# Substitutions in a minibinder against a peptidase M15A domain

An arginine on a loop of the target, a peptidase M15A C-terminal domain-containing protein, faces an aspartate, a glutamate and a lysine on the binder's first helix. Around it lie further loops and several strands that mix charged and aromatic side chains. The binder is a helical miniprotein of 85 residues. All structures and binding changes described here are computed predictions, not experimental observations.

Target sequence: MYKCKHFKIQELVTPQMHAAWGERCWSLFDDRLLRTLDALRERFGPCTINDWSWGGSFKYSGFRDENFYGSTQKYLDSRSQHKYGRAADCKFRNHTADQVRKYILENPEEFPYVKFIECSPLANGTSMSWVHIDVRNSEDVQCWSPKEGFIDADEVIRRKL

Starting binder sequence: GLDEYLEEIKEKTVHDAQYEARDLGMSKKFFRKLEKVADEYAKKVKKKAKSKRDIDKAMDKLHDKLMDMIDKANKSGKPENFANN

The two are predicted to dock like this:
């Protein structure tokens, strides 16, 4: 079972899952995601996913449990990669999100498991200040913006999205 | 400050909902609807919130509201809420 070198489990799961499962929560994740998170941390330095364990408000930037959805049926209906331990939303202390997204797209050999990246612009036209990646079952890397939908990787790089 | 914190958490709350809506095939127009509801709610929170904890509690309520909006839109099947004509 792979466990991250650079993250404590509290940073990746909800308060409820941590209270119930503790260190067993490592088993909720696809190891490709966990290896990707460590690689990102090694490349770009300090990275925040969840911060609830030290007083922050982020509880759902990694694994999403039934509490995120508010009911069992909404949870069952969701196909979110966060629900399957395949997605994370990351904020980097020393790099902008567009810098990180550009590097991932330009260096697929360093990040071979990334298959989906969210990017700017947000629906209101502003920049996305976090990096969403996931390791979904896809042949090609897809880039998606709330405002523009799917965008070619070359355009994401050129426009610094 | 509290205003910057509110904006940050509101932005993430809206995006989490839009991410979920995308997997259900919701339209860009529907994403804007979620954002408008969140912006209106955040204005009320800005006037009343005295702490980060107040904001966190308010954003949990906003989150639940947005998830309910997605659920209702998905079940109604109205074409204007989906990515297509």
């Amino acid at each position: 079972m792979y466990k991250c070198k650079h993250f404590k489990i509290q940073e990746l799961v909800t308060p409820q899952m941590h209270a119930a499962w503790g260190e067993r929560c490592w088993s909720l994740f696809d190891d490709r995601l966990l290896r990707t998170l460590d690689a990102l941390r090694e490349r770009f330095g300090p990275c925040t996913i969840n911060d609830w364990s030290w007083g922050g408000s982020f509880k759902y930037s990694g694994f999403r449990d039934e509490n995120f959805y508010g009911s069992t049926q909404k949870y069952l209906d969701s196909r979110s990669q966060h629900k399957y331990g395949r997605a994370a939303d990351c904020k980097f202390r020393n790099h902008t999100a567009d810098q990180v997204r550009k590097y991932i797209l330009e260096n697929p050999e360093e990040f071979p498991y990334v298959k989906f990246i969210e990017c700017s612009p947000l629906a209101n036209g502003t920049s996305m200040s976090w990096v969403h990646i996931d390791v979904r079952n896809s042949e090609d890397v897809q880039c998606w913006s709330p405002k523009e939908g799917f965008i070619d990787a070359d355009e994401v790089i050129r426009r610094k999205l | 400050g509290l205003d910057e914190y509110l904006e940050e958490i509101k932005e993430k709350t809206v995006h989490d909902a839009q991410y979920e809506a995308r997997d259900l095939g919701m339209s860009k127009k529907f994403f804007r609807k979620l954002e408008k509801v969140a912006d209106e709610y955040a204005k009320k929170v800005k006037k009343k919130a005295k702490s980060k904890r107040d904001i966190d509690k308010a954003m949990d309520k906003l989150h639940d509201k947005l998830m309910d909006m997605i659920d209702k839109a998905n079940k109604s099947g109205k074409p204007e809420n989906f990515a297509n004509n």

Each variant is built on and compared with the reference, meaning the best design so far, beginning with the starting binder.

1. What does D16I/E35Q do to the starting binder? The pair is predicted to be harmful. In the reference, binder Asp16 on helix 1 forms a salt bridge with target Arg64 and rests against Phe68, while binder Glu35 on helix 2 hydrogen-bonds to target Asn124. The variant cannot be placed reliably on the target, so its contacts are unknown. Losing the charge opposite Arg64 is a plausible cause, but the two substitutions cannot be separated.

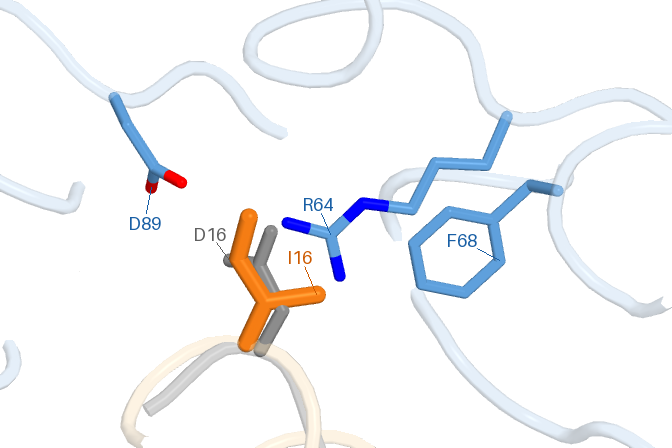
D16I is shown with the old side chain in gray, the new one in orange, and target Arg64, Phe68 and Asp89 in blue. Here and below, any dashes link polar atoms that lie close in one sampled model; a bond that most other predictions lack is treated as absent in the text.

2. How does N81Y, in a loop near the binder's C-terminus, fare? It is level with the reference by the score and is not kept. Neither asparagine nor tyrosine makes lasting contact with the target here. Elsewhere, binder Tyr19 loses its hydrogen bond to target Arg136 at no evident cost.

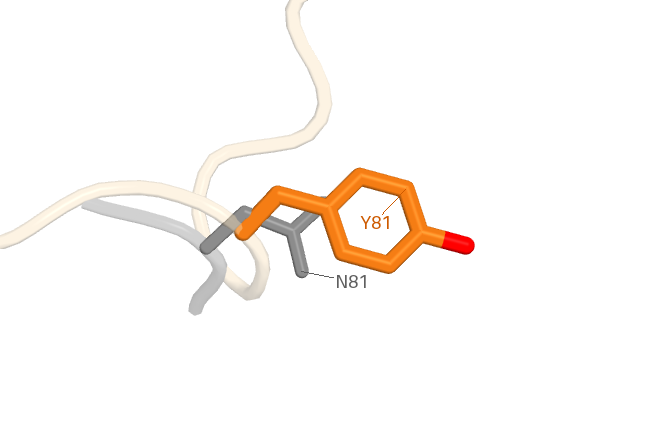
N81Y is shown, with no target residue near enough to draw.

3. What follows from I9L on helix 1? The substitution is predicted to be harmless, and the reference stands. Binder Ile9 lies against target Phe58, whereas leucine meets Ser57, and binder Tyr5 loses its hydrogen bond to that serine. This spot appears to accept either aliphatic shape.

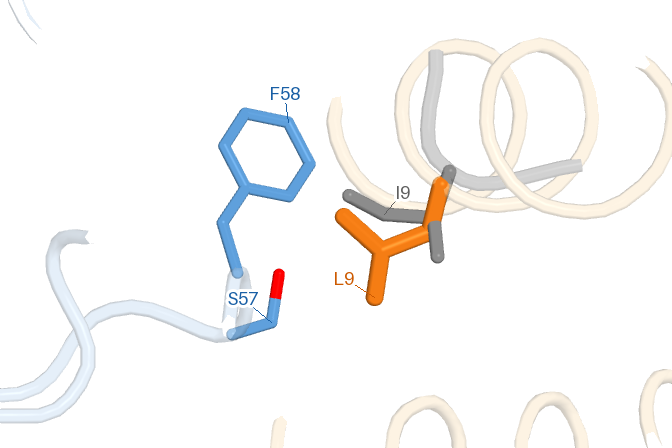
I9L is shown beside target Ser57 and Phe58.

4. What happens with D16Q/E20M, a turn apart on helix 1? Together they are predicted to destabilize the complex greatly. Binder Asp16 and Glu20 both form salt bridges with target Arg64, and Glu20 also hydrogen-bonds to the target's Tyr69, Ser78 and Ser80. No dependable bound structure emerges for the variant. Neither replacement is charged, and methionine is a poor hydrogen-bond partner, so this polar network probably fails.

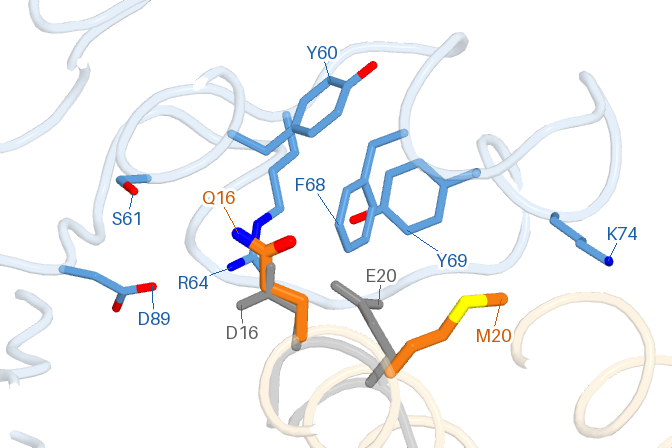
D16Q/E20M is shown among target residues including Arg64, Phe68, Tyr69 and Asp89.

5. How does E20F compare with the reference? It is far inferior by the score, so changing position 20 alone is enough for a large predicted loss. The bound arrangement is again uncertain. Although binder Glu20 lies against the target's aromatic Phe68 and Tyr69, a phenyl ring can supply neither its salt bridge nor its hydrogen bonds, which likely matter more.

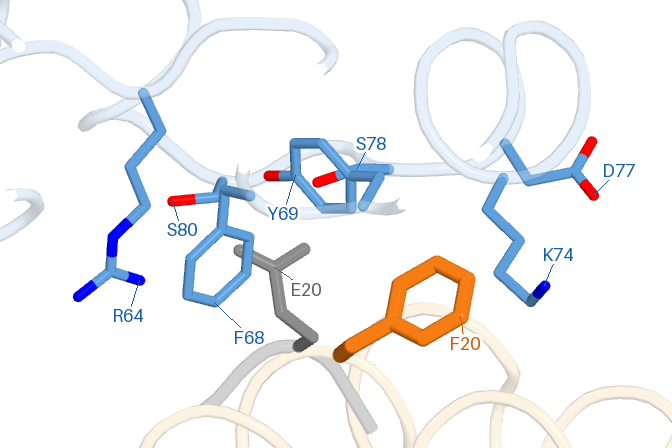
E20F is shown with target residues including Arg64, Phe68, Tyr69, Ser78 and Ser80.

6. What comes of K12Q/D68G, on helices 1 and 3? This combination is predicted to be harmful. Binder Lys12 forms a salt bridge with target Asp89, despite sitting near the positive Arg64. Glutamine keeps contact with target Trp130, meets Phe58 and hydrogen-bonds to Lys91, but gives up that bridge. Binder Glu8 also loses its salt bridge to Lys91, and glycine at binder position 68 removes the one to target Lys74. The lost charge pairs may explain the result, though neither substitution can be singled out.

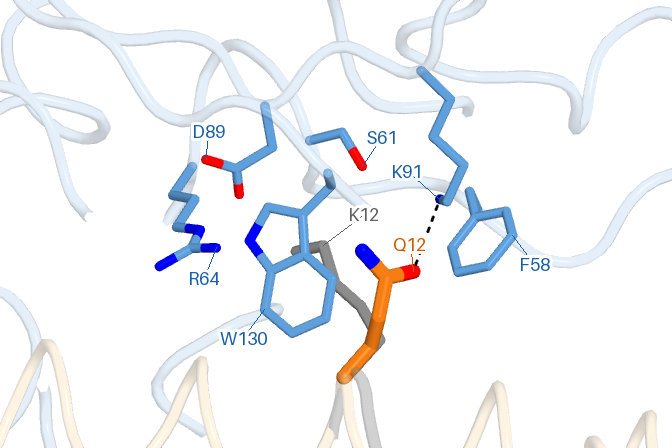
K12Q is shown with target Phe58, Ser61, Arg64, Asp89, Lys91 and Trp130.

7. What is the effect of Q18H on helix 1? It is predicted to stabilize the complex greatly, and this variant becomes the reference. Binder Gln18 only grazes target Ala123, Trp144 and Pro146, whereas histidine settles against Pro146, a suitable partner for a flat ring. Further along the helix, binder Glu11 and Lys12 gain hydrogen bonds to target Ser129 and Ser61, respectively, while some other contacts lapse. The gain may therefore reflect a reseating of the helix as well as the ring contact.

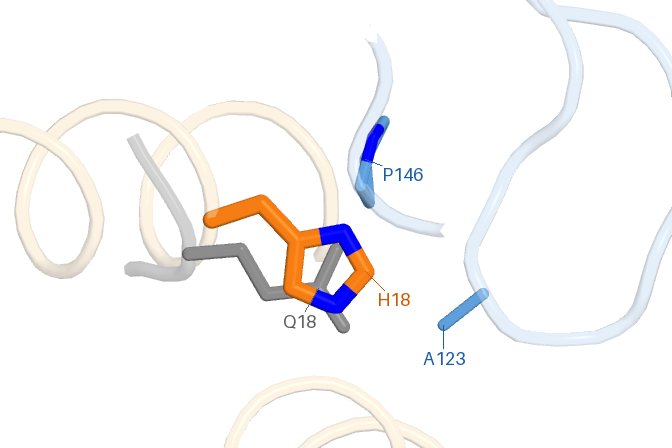
Q18H is shown beside target Ala123 and Pro146.

8. Where does R32I/D71Y stand? It is about equal to the reference by the score, and neither substitution is carried forward. Binder position 32 on helix 2 only brushes target Ala123 with either side chain. On helix 3, tyrosine removes a negative charge near target Asp77 and lies against Tyr69, Lys74 and Asp77. That looks favorable, yet the added contact brings no net predicted benefit in this pair.

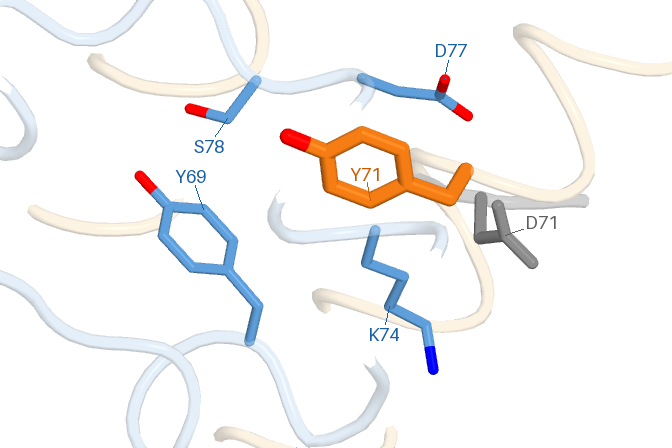
D71Y is shown with target Tyr69, Lys74, Asp77 and Ser78.

9. What does R22F on helix 1 do? It is predicted to be helpful and joins His18 in the reference. Binder Arg22 lies across target Phe116 and Trp144, with its charge close to the target's Arg136. Phenylalanine keeps those aromatic contacts and also reaches target Phe150. It probably suits this cluster of rings better while relieving the repulsion between the arginines.

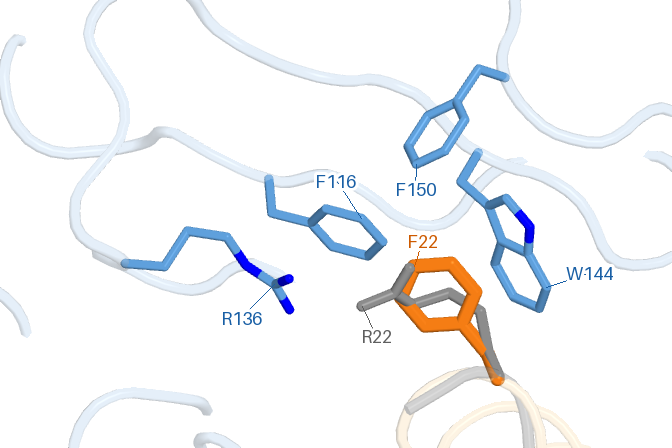
R22F is shown with target Phe116, Arg136, Trp144 and Phe150.

10. How does the binder respond to D16Y? The variant is far inferior by the score. Tyrosine still touches target Arg64 and Phe68, and adds contact with Tyr60 and a hydrogen bond to Ser61. However, the salt bridge to Arg64 disappears, as do the hydrogen bonds from binder Glu11 to target Ser129. Like the earlier variants at position 16, this suggests that neutral side chains cannot stand in for the small acid.

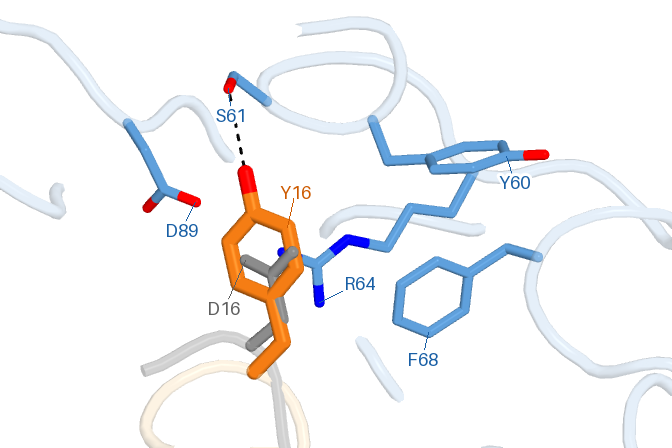
D16Y is shown with target Tyr60, Ser61, Arg64, Phe68 and Asp89.

11. What results from K12A/K28E? The pair is predicted to destabilize the complex. Alanine only skims target Trp130, losing the lysine's salt bridge to Asp89 and hydrogen bond to Ser61. On helix 2, binder Lys28 lies along target Lys147 and Glu148, while glutamate hardly reaches Lys147. Either loss could be responsible, although the result agrees with variant 6 in suggesting a role for binder Lys12.

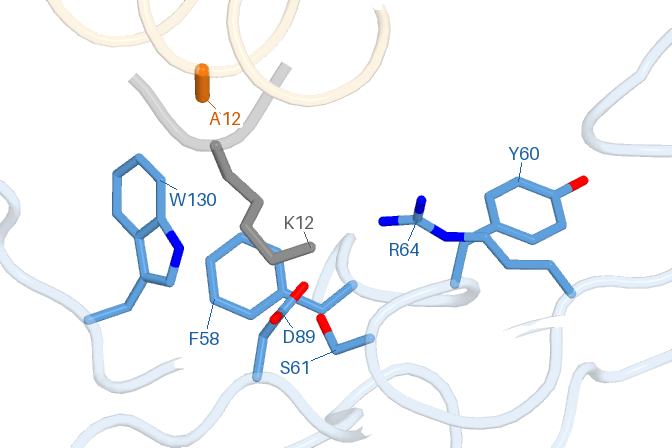
K12A is shown with target residues including Phe58, Ser61, Arg64, Asp89 and Trp130.

12. What does R32I do by itself? It is predicted to be harmless, with no advantage, so arginine stays. Binder Arg32 makes only glancing contact with target Ala123, and isoleucine has no persistent partner. Nearby, binder Glu35 loses hydrogen bonds to the backbone of target Ala123 and Asn124, which suggests that these particular bonds contribute little.

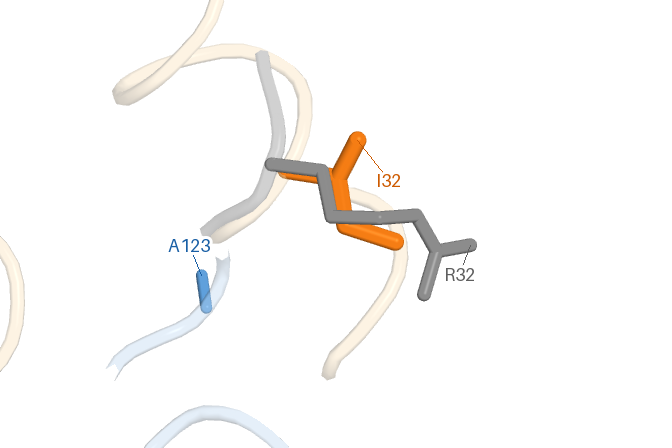
R32I is shown beside target Ala123.

13. What happens when E20D/E35D shortens two acidic side chains? The change is predicted to be very harmful. Binder Asp20 keeps its hydrogen bond to target Tyr69 but no longer engages Arg64, Phe68, Ser78 or Ser80. Binder Asp35 loses its hold on target Asn124 and scarcely meets Ala123. Since charge is conserved, reach is the likely problem. Variants 5 and 12 point toward position 20, but this pair does not isolate it.

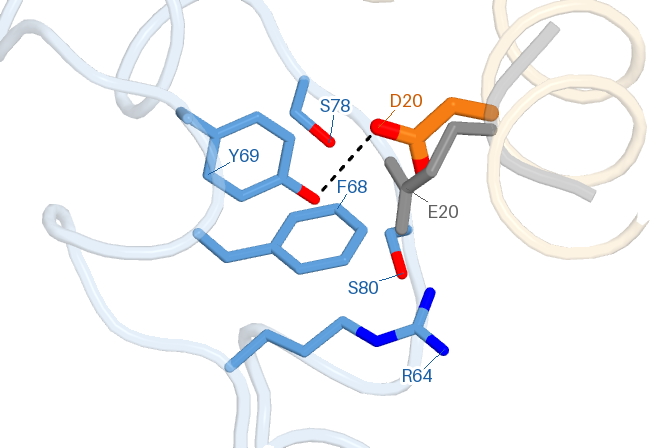
E20D is shown with target Arg64, Phe68, Tyr69, Ser78 and Ser80.

14. How does Y19D/D23E on helix 1 compare? It is superior by the score, and both substitutions enter the reference. Binder Tyr19 lies against target Ser80, His82, Phe116 and His132, with hydrogen bonds to Asp134, Arg136 and the Gln81 backbone. Aspartate trades these for a salt bridge to target Arg64 and a hydrogen bond to Ser80. At binder position 23, the longer glutamate exchanges hydrogen bonds with target Arg79 and Ser80 for a salt bridge to Arg136. The new charge pairs plausibly outweigh the nearness of the target's acidic Glu118 and Asp134, with the credit belonging to the substitutions jointly.

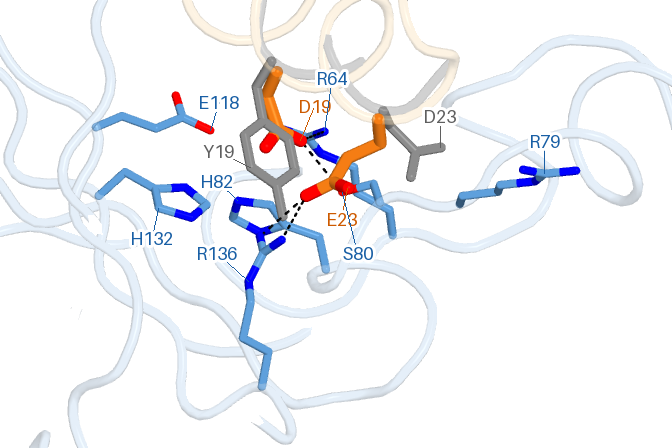
Y19D/D23E is shown with target Arg64, Arg79, Ser80, His82, Glu118, His132 and Arg136.

15. What is the consequence of F22D? It is predicted to destabilize the complex severely. Binder Phe22 contacts target Phe116, Trp144 and Phe150, whereas aspartate retains only Trp144, to which it hydrogen-bonds. That bond seems a poor return for losing nonpolar contact. Even the original arginine, with its long chain, covers more of this patch.

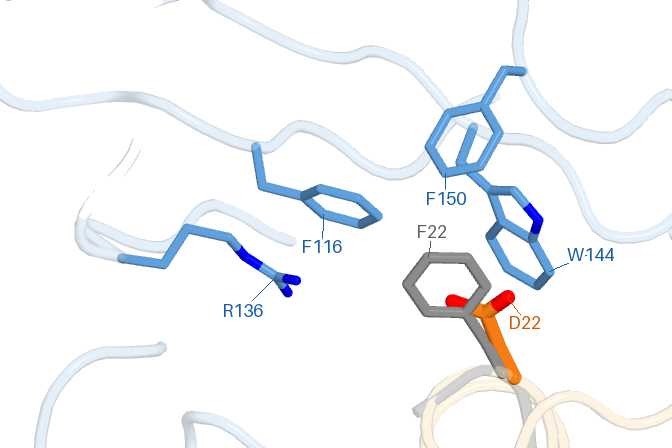
F22D is shown with target Phe116, Arg136, Trp144 and Phe150.

16. How does E11Y on helix 1 fare? By the score it is far inferior, and the reference is unchanged. Binder Glu11 rests against target Met128 and hydrogen-bonds to both the side chain and the backbone of Ser129. Tyrosine instead meets target Leu122 and hydrogen-bonds to Asn124. The carboxylate probably anchors this loop in a way that the bulkier ring cannot.

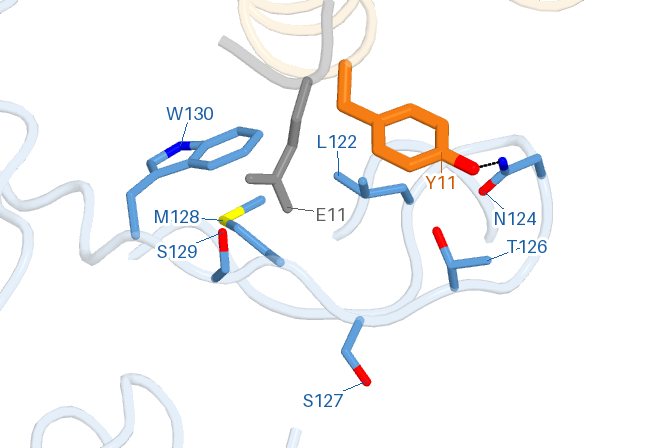
E11Y is shown with target residues including Leu122, Asn124, Met128 and Ser129.

The best design overall is variant 14, which carries Q18H/Y19D/R22F/D23E. It is far superior to the starting binder by the score, and its interface is modelled with confidence.

Final binder sequence: GLDEYLEEIKEKTVHDAHDEAFELGMSKKFFRKLEKVADEYAKKVKKKAKSKRDIDKAMDKLHDKLMDMIDKANKSGKPENFANN

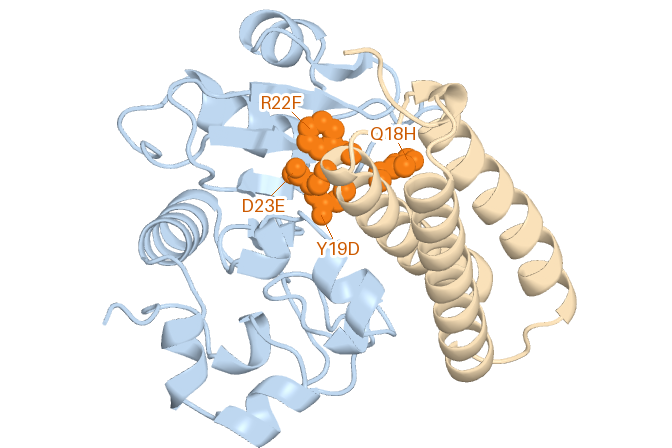
The whole final complex is shown with the target in pale blue, the binder in pale orange, and side chains that differ from the start as orange spheres.

The predictions favor a binder whose first helix carries the interface and presents acids to the target's arginines. Binder Asp16 and Glu20 pair with target Arg64, and position 20 appears to need glutamate's full length. Binder Asp19 and Glu23, favored as a pair, add salt bridges to target Arg64 and Arg136. Earlier in the helix, the predictions favor glutamate at position 11 for target Ser129 and, less certainly, lysine at position 12 for target Asp89.

Beside this polar network, they favor rings: histidine at binder position 18 against target Pro146, and phenylalanine at position 22 against target Phe116, Trp144 and Phe150. Binder positions 9, 32, 71 and 81 tolerate the substitutions tried without predicted gain. The changes to avoid are aromatic replacements for the acids at binder positions 11, 16 and 20, even where they make new contacts, and a short acid facing the aromatic patch from position 22.